# A helical minibinder against an FlxA-like protein

A serine sits among the methionine, isoleucine and leucine side chains on a helical face of the FlxA-like protein from Oxalobacteraceae, where it forms a hydrogen bond with the backbone of an 89-residue minibinder. All structures and binding effects described here are computed rather than measured.

Target sequence: MVSSVLSGSARRMELSVSAQDQISMILKSIKGLRKKVVLLQKQLMEETDPQARVLLSKQIQDLQNTIALLERQIAQIEEAERRRAQMRQQAQLDMAAEHKRREQ

Starting binder: SAEEAAEAQRTFEELLKVVQSIKDTIEAAEAAGALGEEFVEIILELAILIPLALGFDAGGYRRVRRRIRRLGRRVRRFRRRLFRRLRRR

Structure prediction before any mutation:
Amino acid sequence: MVSSVLSGSARRMELSVSAQDQISMILKSIKGLRKKVVLLQKQLMEETDPQARVLLSKQIQDLQNTIALLERQIAQIEEAERRRAQMRQQAQLDMAAEHKRREQ
Amino acid sequence: SAEEAAEAQRTFEELLKVVQSIKDTIEAAEAAGALGEEFVEIILELAILIPLALGFDAGGYRRVRRRIRRLGRRVRRFRRRLFRRLRRR
């Protein structure tokens, strides 16, 4: 769809400052979670107690699931911005067409 | 210190319980078309609390746990509103 190509470029250029700030905050949290995962993975490599290993493995999995949740939210923020930009662009086109009809 | 690490771990474990509650709510939120502004606000508060629970900022862990519990209550209230919407449909 041709509008999809234009919307693709416009979506990146039309991300609001608020959406960019939200995504940046989420990315900082993901970075912190990834660092914690690395630390827990190193701890797991040295752990010999079976119950402690199960706990560490669960904690690692929980952190990775949290990262996936946050990554999904970034994608949803971007999609919402694209939809909002498309609606704004259509309204501008509608207003331009209305103005042109009145001048006739 | 070891005490600070233990407090951070306890606090983060409490936060993970709220994350699970959010994950359990996602299907209902998607079905209700409610992955918009209120859900985004919930995720942003989660994102704020993560560095605090990891000990990146010098805040009292008790204060952070209080905010985590408040977020949990917000998620449960959000879930109840979604459930009411789905029943009406």
């Amino acid at each position: 769809m041709v509008s999809s190509v234009l919307s693709g470029s416009a979506r990146r250029m039309e991300l609001s400052v608020s959406a960019q700030d939200q995504i940046s905050m989420i990315l900082k949290s993901i970075k912190g979670l990834r660092k914690k995962v690395v630390l827990l993975q190193k701890q797991l490599m040295e752990e010999t107690d079976p119950q402690a290993r199960v706990l560490l493995s669960k904690q690692i999995q929980d952190l990775q699931n949290t990262i996936a949740l946050l990554e999904r939210q970034i994608a949803q923020i971007e999609e919402a911005e694209r939809r909002r930009a498309q609606m704004r662009q259509q309204a501008q086109l509608d207003m331009a067409a209305e103005h042109k009809r009145r001048e006739q | 210190s070891a005490e600070e690490a233990a407090e951070a771990q306890r606090t983060f474990e409490e936060l993970l319980k709220v994350v699970q509650s959010i994950k359990d709510t996602i299907e209902a939120a998607e079905a209700a078309g409610a992955l918009g502004e209120e859900f985004v606000e919930i995720i942003l508060e989660l994102a704020i609390l993560i560095p605090l629970a990891l000990g990146f900022d010098a805040g009292g862990y008790r204060r952070v746990r209080r905010r985590i519990r408040r977020l949990g209550r917000r998620v449960r209230r959000f879930r109840r509103r979604l459930f009411r919407r789905l029943r009406r449909r």

The serine is target Ser29, and its partner is Ala47 in binder helix 2. That helix runs from target Gln22 to Lys36 and also reaches Leu69 and Gln73. Binder helix 1 lies against target Leu33, Asp62, Leu63, Thr66 and Leu69. Each step alters the parent, meaning the best design so far, and is judged against it.

## Helix 2 around the serine

Computationally, the binder carrying Pro51→Leu binds more favorably than the starting design. The proline only grazes target Ser29, whereas leucine rests against both Lys28 and Ser29. Elsewhere, binder Ile26 gains contact with target Arg72. Leucine probably helps by covering more surface and restoring the backbone NH that proline denies a helix. The substitution is carried forward.

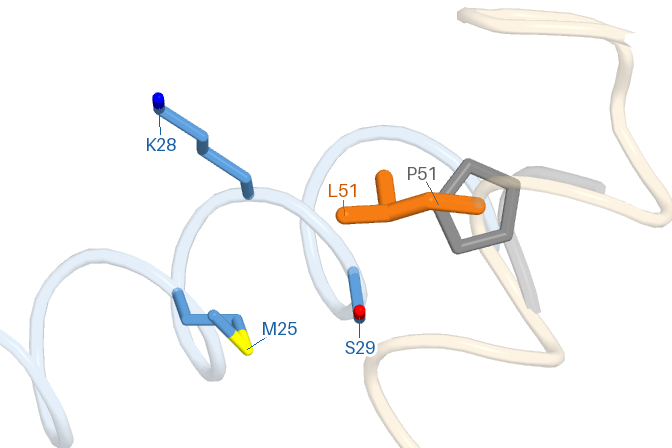
Pro51→Leu beside target Met25, Lys28 and Ser29, with the old side chain gray, the new one orange and target residues blue. Each close-up shows one of several predicted models, with close polar atoms joined by dashes; the text counts only contacts that most of the models share.

The Ile43→Gln variant is predicted to lose much of its affinity. In the parent, Ile43 lies against target Leu69 and Gln73; with glutamine, the binder cannot be placed reliably. A flexible amide is plausibly a poor replacement for a compact hydrocarbon next to Leu69, and isoleucine stays.

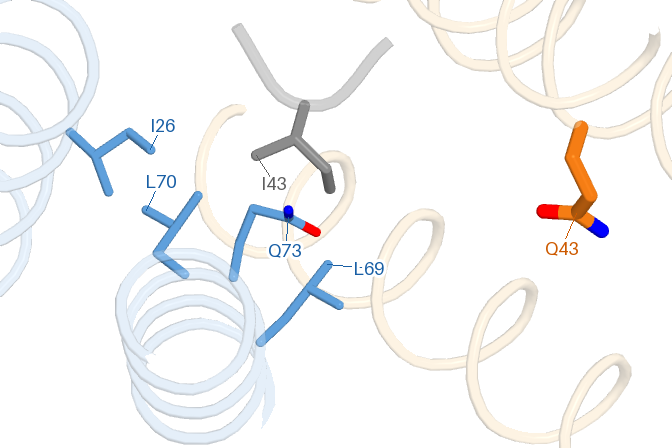
Ile43→Gln, laid onto the parent's pose, with target Ile26, Leu69, Leu70 and Gln73.

Versus the parent, Ala47→Gln + Ile48→Val is expected to be by far the weaker binder. Ala47 touches target Ile26 while its backbone bonds to Ser29, and binder Ile48 covers target Met25. The variant has no dependable pose. Glutamine may crowd this close approach, or valine may fall short of Met25, but the pair does not separate these effects. Neither is kept.

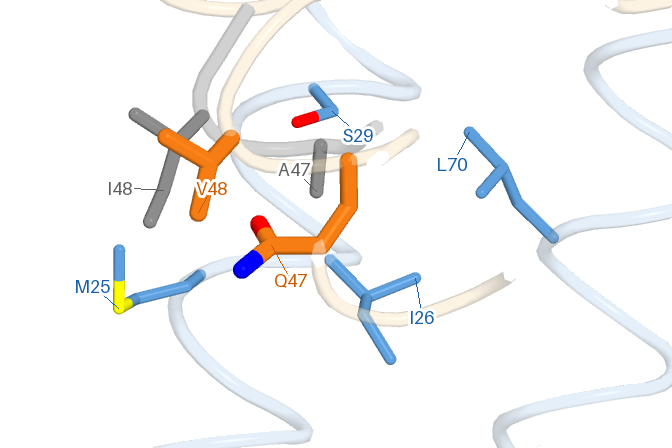
Ala47→Gln + Ile48→Val with target Met25, Ile26, Ser29 and Leu70.

## Along helix 1

For Leu16→Arg, computed affinity falls steeply relative to the parent. Leucine lies across target Asp62 and Leu63, while the arginine variant finds no well-defined binding mode. Although Asp62 offers an opposite charge, nonpolar packing seems to matter more here, and Leu16 remains.

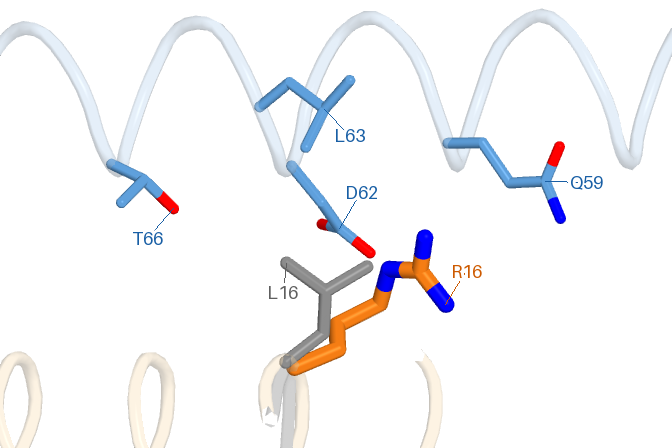
Leu16→Arg, laid onto the parent's pose, with target Gln59, Asp62, Leu63 and Thr66.

In the binder, Ile26→Arg is predicted to improve binding. The isoleucine rested on target Arg72; the arginine donates a hydrogen bond to Gln73, despite bringing its positive charge close to Arg72. Binder Ile43 also gains contact with target Ile26, while binder Ile22 leaves target Leu69. The new interactions may outweigh the repulsion, and this variant becomes the parent.

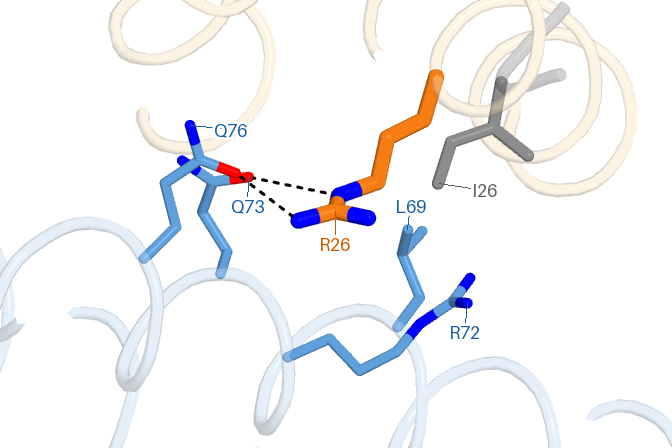
Binder Ile26→Arg with target Leu69, Arg72, Gln73 and Gln76.

Computationally, the binder carrying Phe12→Asn binds far less favorably than the parent. The phenyl ring spans target Lys36 and Leu63, but asparagine makes no lasting contact and the binder shifts on the target. A short polar side chain apparently cannot fill this space, so Phe12 is retained.

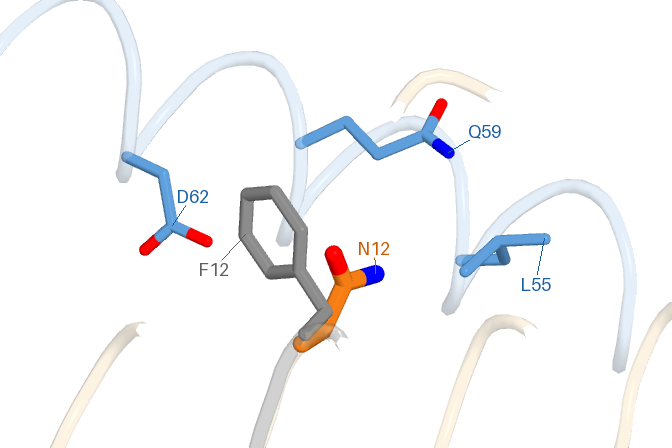
Phe12→Asn, with the parent laid onto the new pose, near target Leu55, Gln59 and Asp62.

## Beside target Gln73 and Gln59

The Phe39→Leu variant roughly keeps its predicted affinity. The ring, on helix 2, leans on target Gln73, whereas leucine has no consistent partner. Binder Ile43 loses target Ile26 and Leu69, but binder Phe12 gains Leu33 and binder Leu44 gains Met25. These changes may offset one another, and the parent stands.

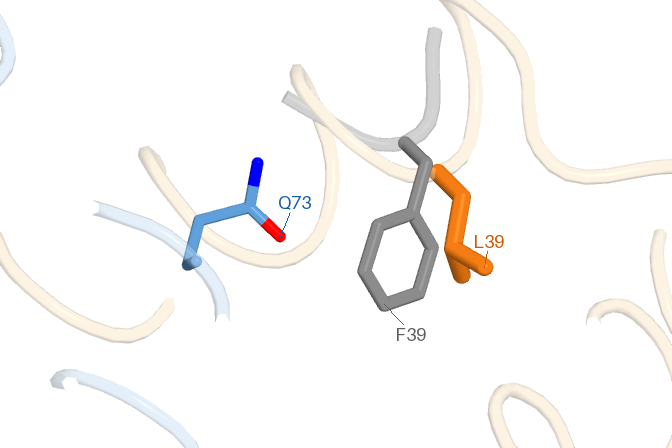
Phe39→Leu beside target Gln73.

Versus the parent, Gln9→Leu is expected to be about as good a binder. This helix 1 glutamine only brushes target Gln59, and leucine settles against nothing. Added hydrophobicity presumably brings little where there is no surface to bury, and the substitution is not adopted.

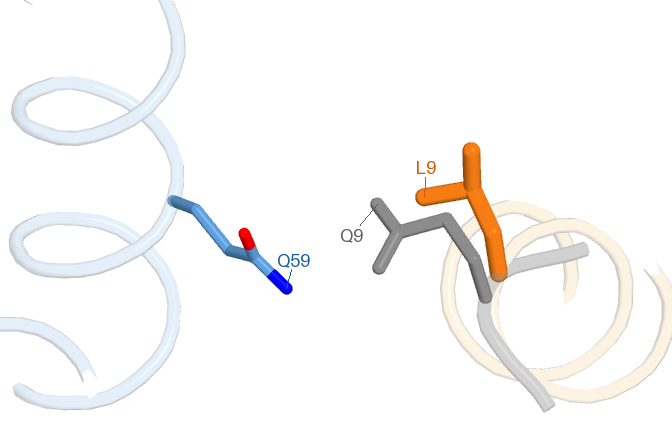
Gln9→Leu beside target Gln59.

## The face from target Met25 to Lys36

For Ala47→Asp, modelled affinity drops sharply below the parent's. Alanine sits against target Met25, its backbone bonded to Ser29, while aspartate leaves the binder without a credible placement. A carboxylate here would probably both crowd the helices and be costly to strip of water. It is discarded.

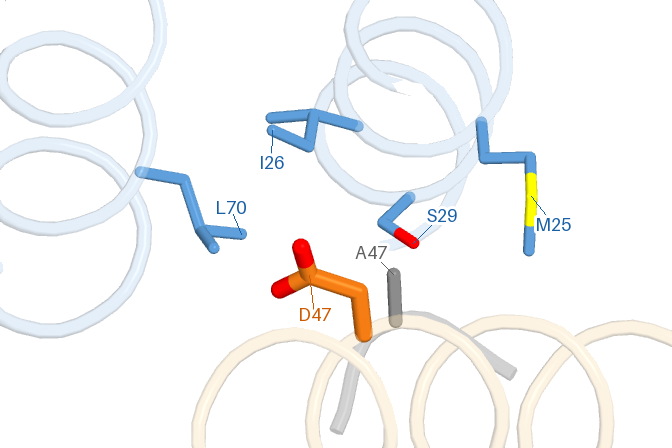
Ala47→Asp with target Met25, Ile26, Ser29 and Leu70.

Ala47→Glu is predicted to make binding much worse. Glutamate does reach target Met25 and Ile26, but the backbone bond to Ser29 disappears. Binder Phe39 also loses target Gln73, and binder Ile43 and Leu44 lose target Ile26. Together with the aspartate and glutamine variants, this suggests that a larger polar side chain keeps helix 2 from seating closely. Ala47 stays.

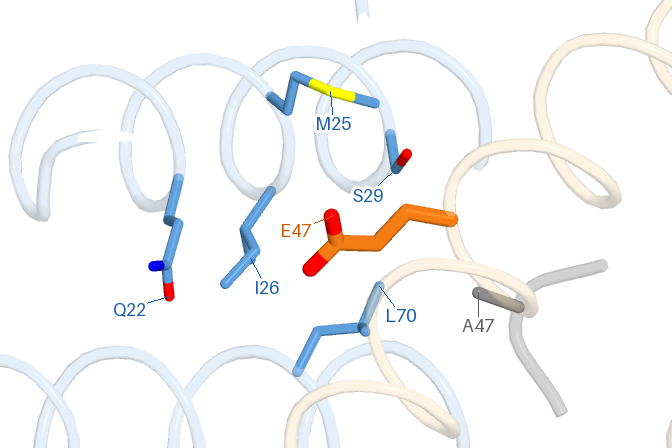
Ala47→Glu with target Gln22, Met25, Ile26, Ser29 and Leu70.

Computationally, the binder carrying Phe12→Leu + Leu54→Phe binds comparably to the parent. Leu12 only skims target Lys36, Gln59 and Leu63, loosening the contact made by the ring. On helix 2, Phe54 keeps leucine's contacts with target Gly32 and Lys36 and adds Leu33. A gain at one position may balance a loss at the other, though neither is isolated. The pair is not carried forward.

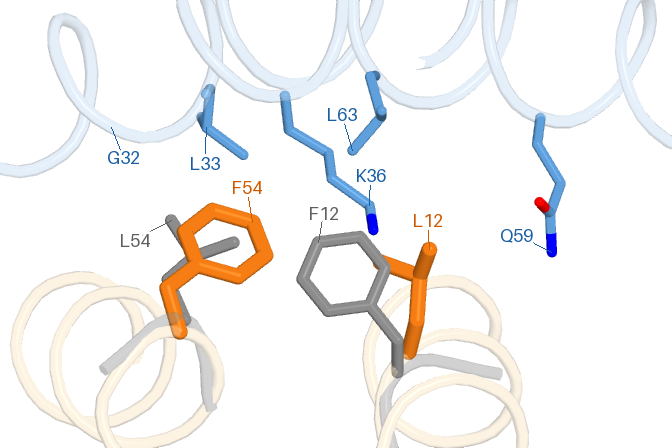
Phe12→Leu + Leu54→Phe with target Gly32, Leu33, Lys36, Gln59 and Leu63.

## Around target Gln22, Leu69 and Gln73

Versus the parent, Val40→Asn + Leu44→Ile is predicted to be the stronger binder. Valine, on helix 2, hardly reaches target Gln22 and Gln73; asparagine hydrogen-bonds to both and rests against Ile77. Ile44 preserves leucine's contacts with target Gln22 and Ile26, although binder Ile43 loses the latter. Matching an amide to the target's amides is the likeliest explanation, but a contribution from Ile44 cannot be excluded. Both substitutions enter the parent.

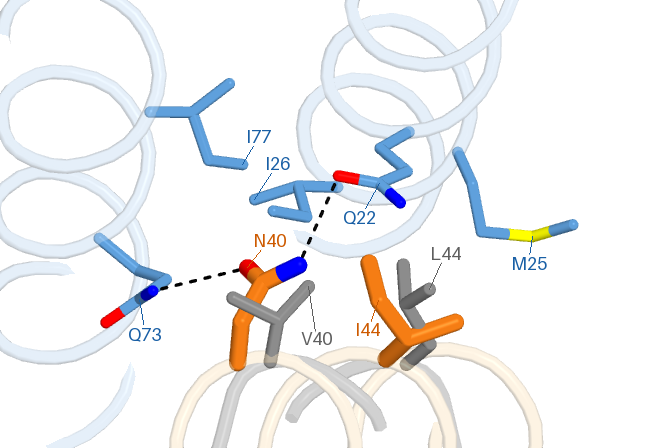
Val40→Asn + Leu44→Ile with target Gln22, Met25, Ile26, Gln73 and Ile77.

For Ile43→Arg, computed affinity falls far below that of the parent. Isoleucine's fit against target Leu69 and Gln73 gives way to an uncertain pose. As with glutamine, a long polar side chain seems ill suited to this partly nonpolar patch, and it is rejected.

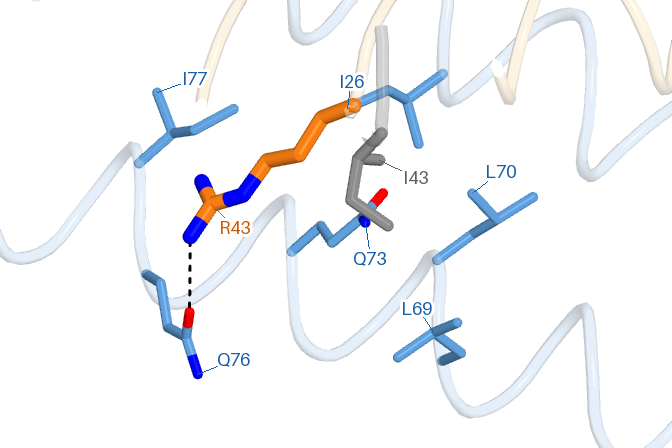
Ile43→Arg with target Ile26, Leu69, Leu70, Gln73, Gln76 and Ile77.

Lys23→Glu + Arg26→Met greatly weakens modelled binding. On helix 1, Lys23 glances off target Asn65, and glutamate is similarly loose against Asn65, Thr66 and Leu69. Methionine keeps arginine's contact with target Arg72, removes the like charge and adds Leu69, while distant binder Leu54 loses target Lys36. These contacts do not explain so large a loss. The parent is unchanged.

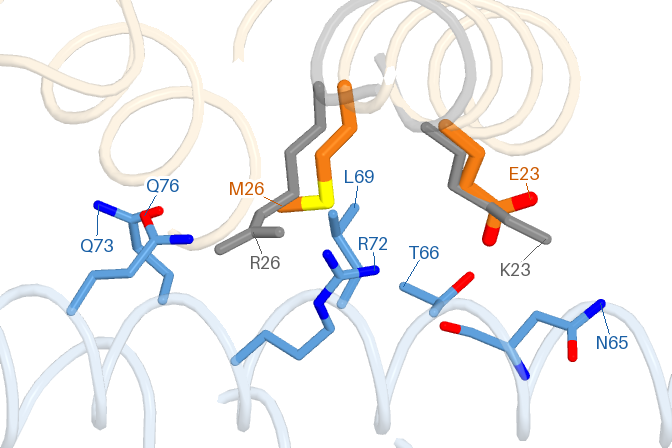
Lys23→Glu + Arg26→Met with target Asn65, Thr66, Leu69, Arg72 and Gln73.

Computationally, the binder carrying Ile43→Tyr binds less favorably than the parent. Tyrosine still meets target Leu69 and Gln73. Binder Arg26 gains a hydrogen bond to Gln73, binder Glu30 a salt bridge to target Arg72, and Ala47 a contact with target Met25, but Phe39 parts from Gln73. The bulky ring may fit less well despite these additions, and Ile43 is kept.

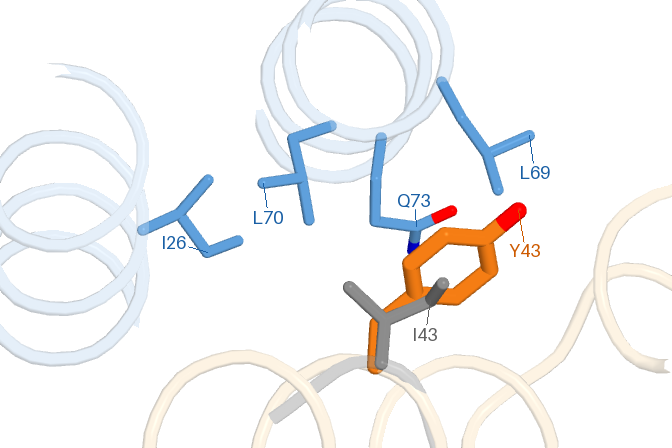
Ile43→Tyr with target Ile26, Leu69, Leu70 and Gln73.

The Leu35→Tyr + Asn40→Gln variant loses predicted affinity. In the binder's loop, tyrosine firms up leucine's marginal contact with target Gln76. Gln40 still bonds to target Gln22 but gives up Gln73 and Ile77, and binder Phe39 also loses Gln73. Glutamine's extra methylene may misplace the amide, although tyrosine could share the blame. Both are dropped.

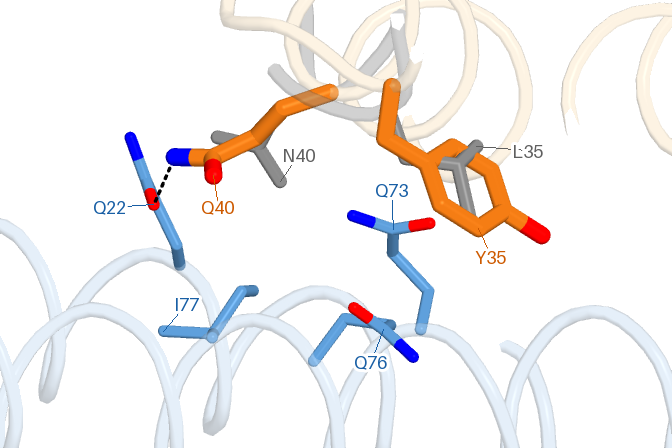
Leu35→Tyr + Asn40→Gln with target Gln22, Gln73, Gln76 and Ile77.

Versus the parent, Phe39→Ala + Ile43→Val is expected to be the weaker binder. Alanine no longer reaches target Gln73, and valine holds Gln73 but not Leu69. Binder Asn40 loses target Gln22 and Ile77, and Leu54 loses target Lys36, although Arg26 gains a hydrogen bond to Gln73. Shrinking both side chains probably leaves this region underpacked, and the parent stands.

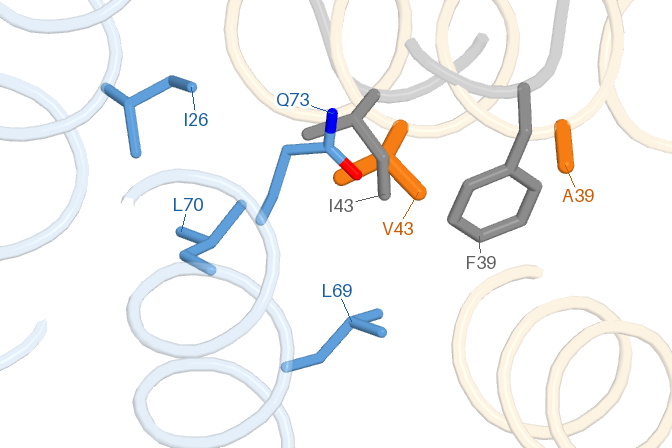
Phe39→Ala + Ile43→Val with target Ile26, Leu69, Leu70 and Gln73.

## Between target Leu33 and Leu63

For Phe12→Trp, predicted affinity stays about level with the parent's. Both rings lie against target Leu33, Lys36 and Leu63. The site appears to accommodate the larger indole without rewarding it, so phenylalanine remains.

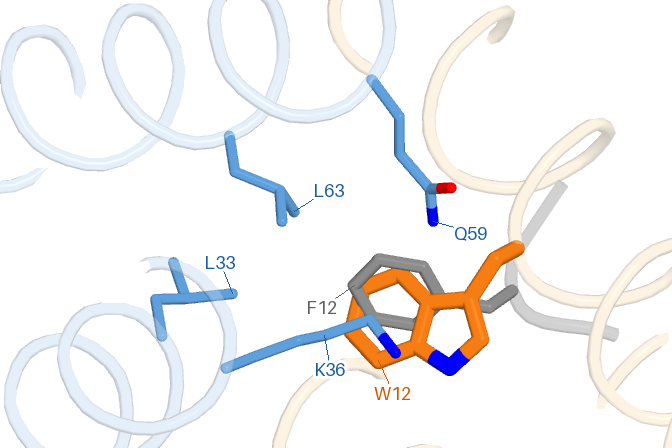
Phe12→Trp with target Leu33, Lys36, Gln59 and Leu63.

## The interface as a whole

The best design carries Ile26→Arg + Val40→Asn + Leu44→Ile + Pro51→Leu. It is predicted to bind far better than the starting binder, through a confidently modelled interface.

Final binder: SAEEAAEAQRTFEELLKVVQSIKDTREAAEAAGALGEEFNEIIIELAILILLALGFDAGGYRRVRRRIRRLGRRVRRFRRRLFRRLRRR

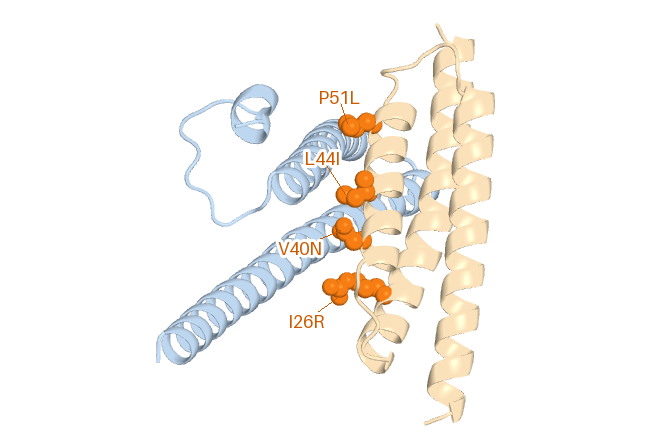
The final complex, with the target pale blue, the binder pale orange and side chains that differ from the start as orange spheres.

The predictions favor a closely fitted, nonpolar center on binder helix 2. Ile43 against target Leu69 and Gln73 outperforms polar, charged and aromatic replacements. Position 47 appears to need a small side chain, with alanine allowing the backbone to bond to target Ser29, and position 51 does better with leucine than proline. Binder Ile44, Ile48, Ile50 and Leu54 complete the strip from target Gln22 to Lys36.

On helix 1, the predictions favor leucine at position 16 and a large hydrophobic residue at 12, where phenylalanine and tryptophan serve about equally. Polar residues find their place near target Gln73. Asn40, introduced together with Ile44, links that glutamine to target Gln22. Binder Arg26 is preferred to isoleucine despite neighboring target Arg72, although its hydrogen bond to Gln73 is absent from the final model.

The changes to avoid, on this computed evidence, are polar or charged side chains at binder positions 12, 16, 43 and 47, and shrinking positions 39 and 43 together.